The binder covered a surface of the Knr4/Smi1-like domain-containing protein from Spirilliplanes yamanashiensis made largely of loops and short helical stretches. Acidic side chains lay there among nonpolar and aromatic ones.

Target sequence: MTLTINGMRLPDILVEAIRSGTWRAPERAEIYVEVFGEPADVPEFYDERMMRRENDGWDSVSVDDYACVPQEPGNLGVDLDRSVIIAGLGPDMPVVLDYRQSLESPRVLYLAGNHPHWVEVASDIEDLFDKLGIR

Starting minibinder, 74 residues: PPRTDRELFRRVRRFARELFRELGVGDEELFYAALVELRREWAPFRELEYSGASDEEIDAAARAFFRRFLRRAQ

Computed backbone of the complex, before any changes:
Amino acid sequence: MTLTINGMRLPDILVEAIRSGTWRAPERAEIYVEVFGEPADVPEFYDERMMRRENDGWDSVSVDDYACVPQEPGNLGVDLDRSVIIAGLGPDMPVVLDYRQSLESPRVLYLAGNHPHWVEVASDIEDLFDKLGIR
Amino acid sequence: PPRTDRELFRRVRRFARELFRELGVGDEELFYAALVELRREWAPFRELEYSGASDEEIDAAARAFFRRFLRRAQ
């Protein structure tokens, strides 16, 4: 019952949701503004196959294009080697698990804004599920 | 196999950077506004990729898209 992507073990509750099909983009459009701070364009919550594909090559993307270095107070940054893309709100609008603080309970970040920066949208995957209404 | 939306979008974004530079458009806010519009009108690009369109065909569609965007912004 273990799923590892980019060397990071996914939380068991997320793996269960992926395999049961309950990890899917909410249909209520307003929820994306409520949780992520902006509307989704083409939201996609990846199944296992797509999640592996989305993470293929993630460690080699442009540090500058993805605001990886937290130079400003509003940008938490991202460590490409300690993160896993789990969803997107549209093309190039990634939602990631961030393992920098905990390998067991990664927090959830989103690449927000027209001037892209990483913001925390949930303290862990259970908090994200509560906010999205995923059971 | 078709590229993911993220991979394809990144190619089209790189194309847009070159095009804006070529046209002398340096307004960063306008560039990001173009990307917002690209996300909203993304389906034709995914259809091109899914149908096996060449990179040249995709770049031509991107050029048409961004030229249309810039005309509207005047």

All structures and binding outcomes here were predicted by computation, with no measured affinities behind them.

In the starting model, the binder's N-terminal loop and first helix faced target R53, E54, D65, Y66, P91 and D92. Its second helix reached target P91, M93 and the loop around N114. Each variant was made from, and compared with, the parent, meaning the best design up to that point. Every replacement was in the binder.

## Variant 1: Y32F and R39L

Together, Y32F and R39L were predicted to impair binding severely. In the parent's second helix, Y32 lay against target N114, H115 and P116, and R39 against target P91 and M93. The variant lacked a hydroxyl and a long charged side chain, but it could not be placed reliably, so neither loss could be singled out.

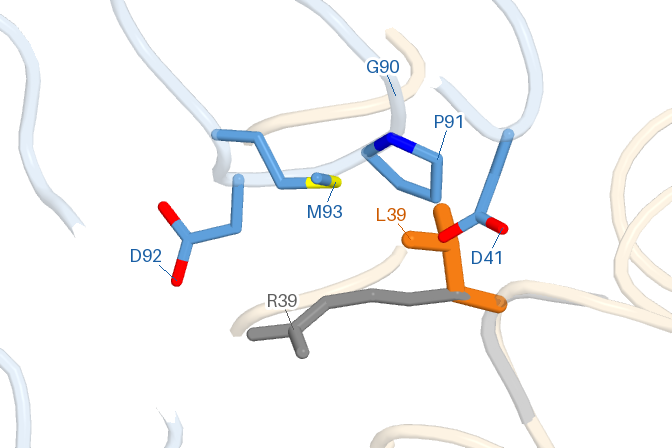
R39L near target D41, P91 and M93, with the variant laid onto the parent's pose; old side chains are gray, new ones orange and target residues blue. The close-ups each come from a single predicted structure, whose polar contacts are dashed; the text counts only contacts that most of the models share.

## Variant 2: F9L and W42Y

A large predicted loss of binding followed F9L and W42Y. Binder F9, in the first helix, had rested on target P91 and D92, and W42, in the second, also met P91. Aromatic rings pair well with proline, so shrinking both side chains may have weakened this patch, although no dependable pose emerged.

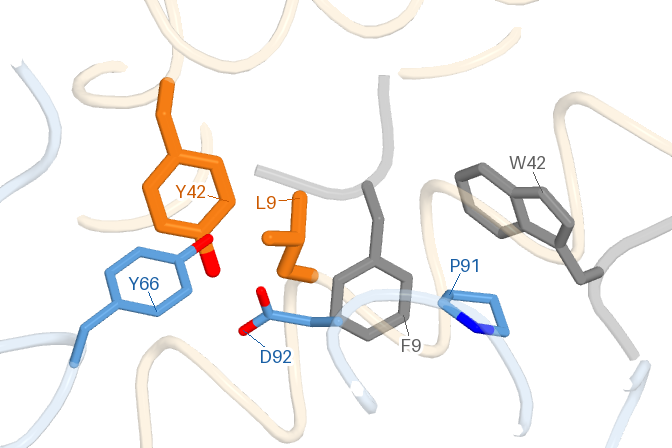
F9L and W42Y with target Y66, P91 and D92.

## Variant 3: R6W and D55R

R6W with D55R was predicted to impair binding greatly. Binder R6 had formed a salt bridge with target E54 and a hydrogen bond to its backbone, whereas D55, in the third helix, had no lasting target contact. Tryptophan cannot supply that salt bridge, making R6W the likelier cause, but the variant's placement was uncertain.

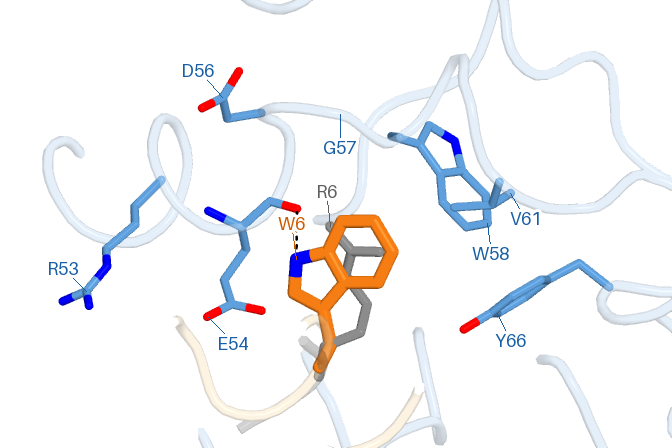
R6W with target R53, E54, W58 and Y66.

## Variant 4: V36R and A43L

V36R and A43L, both in the second helix, were predicted to improve binding greatly. Valine had only rested against target N114, while arginine also hydrogen-bonded to it. Leucine reached target V42, a nonpolar partner the small alanine had not engaged.

Nearby, binder R39 gained a hydrogen bond to the backbone of target P91, and binder R46 a salt bridge with target E44, although binder R13 lost its bridge to target D65. The helix seemed better seated, but neither replacement could take sole credit. This variant became the parent.

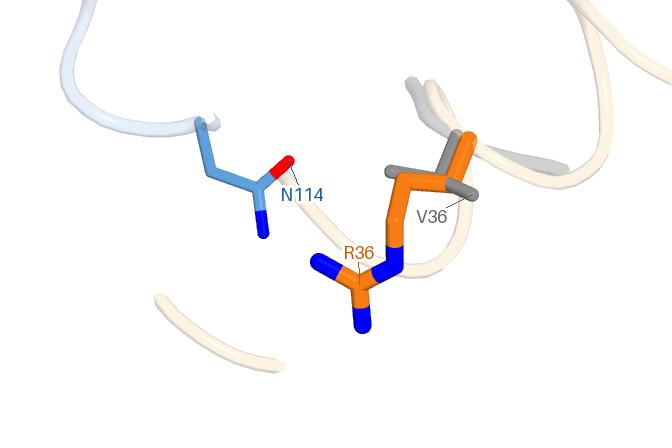
V36R beside target N114.

## Variant 5: Y32T and W42F

Predicted binding fell sharply with Y32T and W42F. The short threonine lost tyrosine's contact with target N114 and H115, while phenylalanine still met target P91. Binder E29 also lost a hydrogen bond to target H115, and binder R36 its packing against N114, suggesting a loosened hold on that loop.

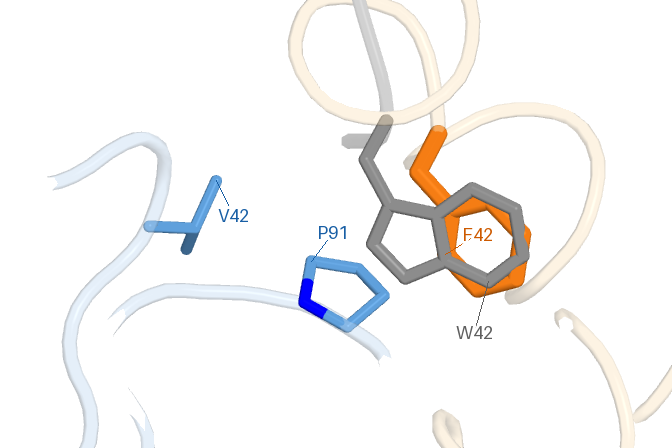
W42F with target V42 and P91.

## Variant 6: P2R and R6A

The pair P2R and R6A was predicted to impair binding markedly. Binder position 2 kept its backbone hydrogen bond to target R53. Alanine, however, only grazed target E54, giving up arginine's salt bridge, hydrogen bond and contact with target D92. The binder shifted and its R10 separated from target D65, as might happen if R6 had been an anchor.

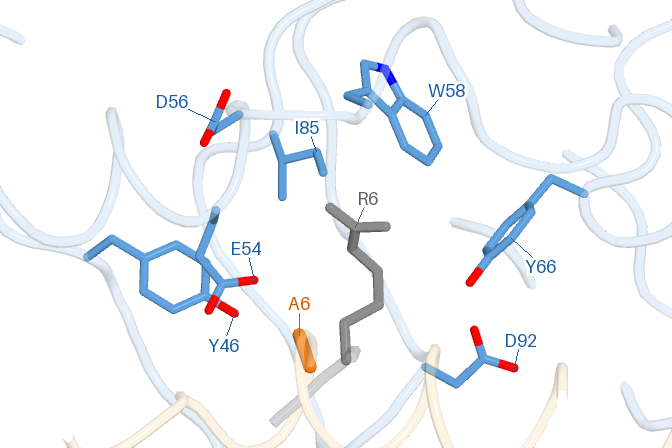
R6A with target E54, W58, Y66 and D92.

## Variant 7: R36Y and L43M

R36Y and L43M were predicted to impair binding. Tyrosine stayed against target N114 without arginine's hydrogen bond. Methionine kept the contact with target V42 and added a backbone hydrogen bond to target D41. New salt bridges formed elsewhere, but apparently did not offset losses that included binder R39's bond to target P91 and binder R10's packing against target Y66.

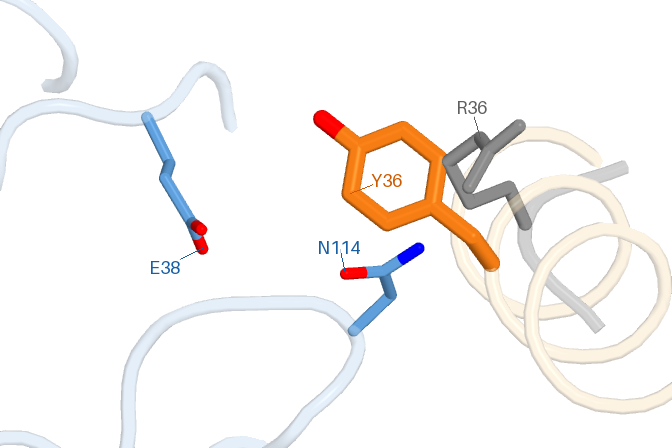
R36Y with target E38 and N114.

## Variant 8: R3N and R10K

With R3N and R10K, modelled binding was much poorer. Binder position 3 only brushed target R53 before and after. R10, in the first helix, had bridged to target D65 and D92 and hydrogen-bonded to Y66, and lysine sustained none of this. Binder R13 took up both acids without rescuing the variant. Arginine's broad guanidinium group, able to engage several partners at once, probably mattered beyond its charge.

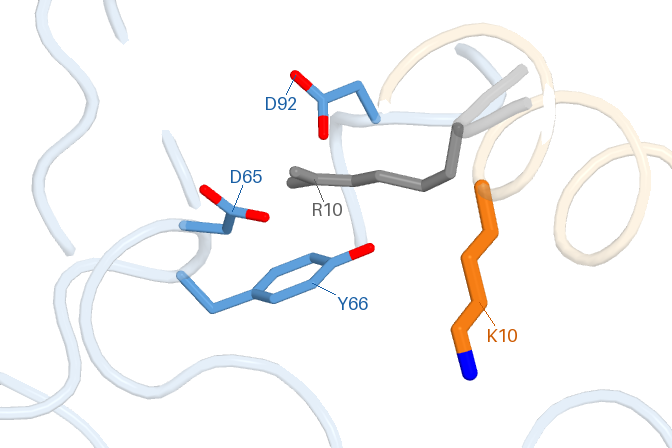
R10K with target D65, Y66 and D92.

## Variant 9: R13K and Y50R

R13K in the first helix and Y50R in the second were predicted to improve binding. Neither position held a persistent target contact before or after. Binder R6 gained a hydrogen bond to target Y66, while binder E29 lost its bond to target H115 and R36 left target N114. Extra positive charge might have suited the acidic surface, but the contacts did not explain the gain. Both replacements were carried into the new parent.

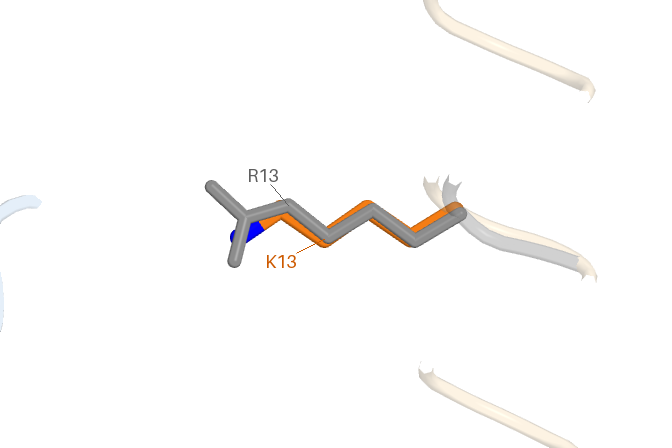
R13K, with no target residue close enough to be drawn.

## Variant 10: E7K and F9L

Combining E7K with F9L was predicted to impair binding heavily. Glutamate had hardly reached target R53, and lysine made a salt bridge with target D56. Leucine still met target P91 and D92, but binder D5 left P91 and binder R6 lost its contacts with target Y66 and D92. The smaller, nonaromatic side chain may have seated the first helix less well.

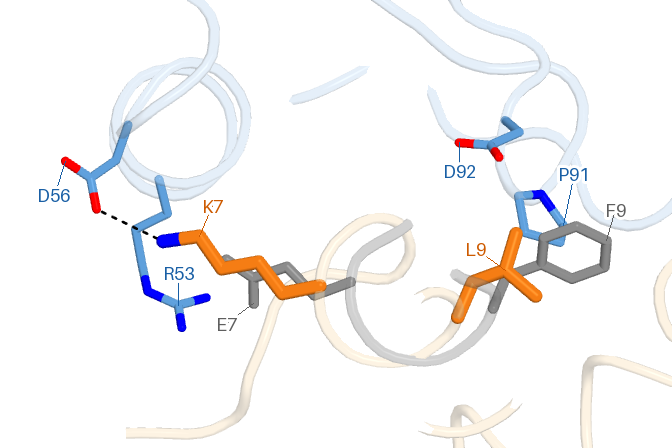
F9L and E7K with target R53, D56, P91 and D92.

## Variant 11: D5E and F9Y

D5E and F9Y, though chemically conservative, brought a steep drop in predicted binding. Binder D5 and F9 had both touched target P91, with D5 close to the like-charged target E44. A longer acid could have increased repulsion, or the added hydroxyl could have fitted poorly near target D92. Without a trustworthy pose, both remained guesses.

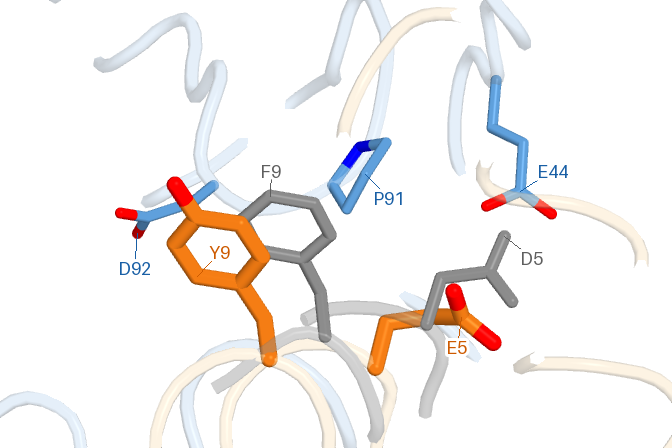
F9Y and D5E with target E44, P91 and D92.

## Variant 12: P2E and R39F

P2E with R39F was expected to impair binding severely. Binder P2 had bonded to target R53 through its backbone. R39 had lain along target D41, P91 and M93 and hydrogen-bonded to the P91 backbone, which a phenyl ring cannot do. The new contacts were unknown because the binder's position was unresolved.

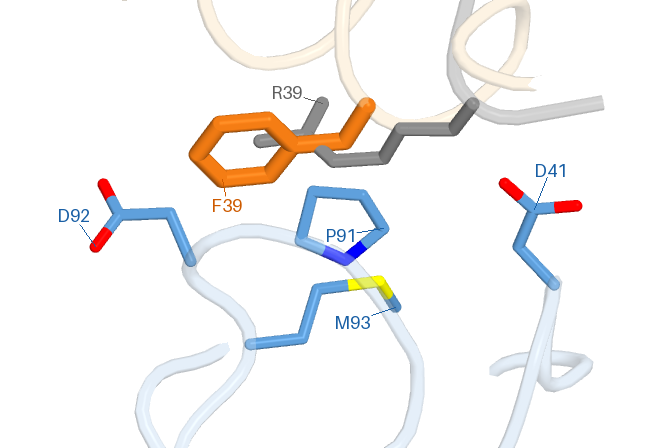
R39F with target D41, P91, D92 and M93.

## Variant 13: R3Q and R46L

A large impairment of binding was predicted for R3Q and R46L. Position 3 lost only a glancing contact with target R53, but leucine removed binder R46's salt bridge to target E44 and found no other partner. That bridge seemed the greater loss, though first-helix contacts with target P91 and Y66 also disappeared.

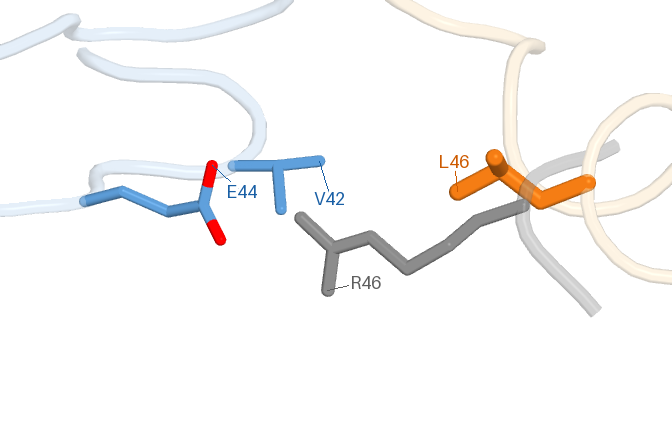
R46L with target V42 and E44.

## Variant 14: E7I and W42I

E7I and W42I were predicted to impair binding substantially. Isoleucine at position 7 only skimmed target R53 and D56. At position 42 it lost tryptophan's contacts with target V42 and P91, suggesting that a short, branched side chain could not span the gap filled by the broad indole ring.

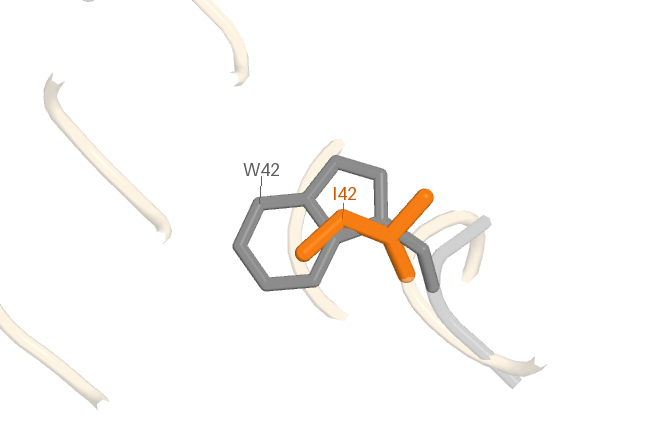
W42I, with the parent laid onto the new pose and no target residue close enough to be drawn.

## Variant 15: R3K and R39L

Predicted binding suffered greatly from R3K and R39L. Lysine gave up a marginal contact with target R53. Leucine still touched target D41 and P91, but lost M93 and the hydrogen bond to the P91 backbone. With little else changing, arginine's reach and hydrogen bonding at position 39 were the likeliest missing features.

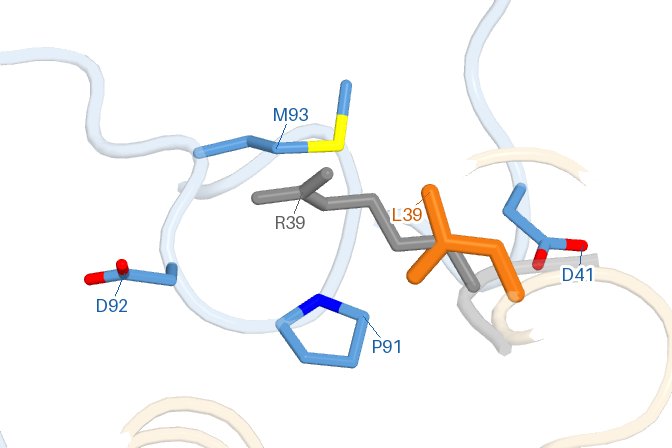
R39L with target D41, P91, D92 and M93.

## Variant 16: D5N and R39M

D5N together with R39M was predicted to impair binding. Asparagine kept the contact with target P91 and replaced the like-charge pairing with target E44 by a hydrogen bond. Methionine lay against target P91, D92 and M93, but lost D41 and the backbone hydrogen bond. The setback was milder than with leucine or phenylalanine at position 39, perhaps owing to methionine's flexible length or to D5N.

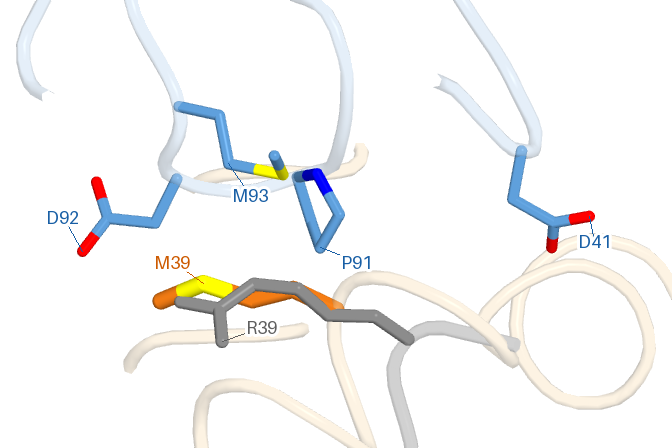
R39M with target D41, P91, D92 and M93.

## The final design and the target's preferences

Variant 9 was the best overall. It carried R13K, V36R, A43L and Y50R, had a confidently modelled interface, and was predicted to bind far better than the start.

Final sequence: PPRTDRELFRRVKRFARELFRELGVGDEELFYAALRELRREWLPFRELERSGASDEEIDAAARAFFRRFLRRAQ

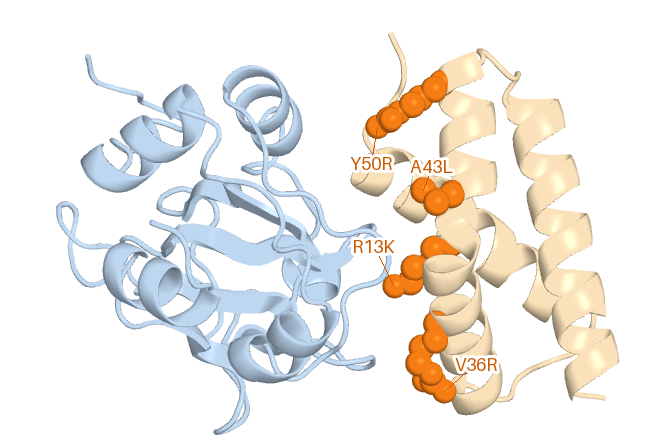
The final complex, with the target pale blue, the binder pale orange and side chains that differ from the start as orange spheres.

Because replacements came in pairs, preferences at single positions remained inferences. The predictions favored binder arginines facing the acidic patches: R6 at target E54, R10 at target D65 and D92, and R46 at target E44. Around target P91, they favored the rings of binder F9 and W42, with R39 bonding to the backbone. Binder L43 supplied a nonpolar contact with target V42, and binder Y32 covered target N114 and H115. Binder R36 arrived with the largest gain, but its contact did not persist.

The predictions argued against shrinking the interface aromatics or exchanging arginines 6, 10, 39 and 46 for nonpolar residues. Even lysine appeared a poor substitute at position 10, where the target seemed to want both positive charge and arginine's spread of hydrogen bonds.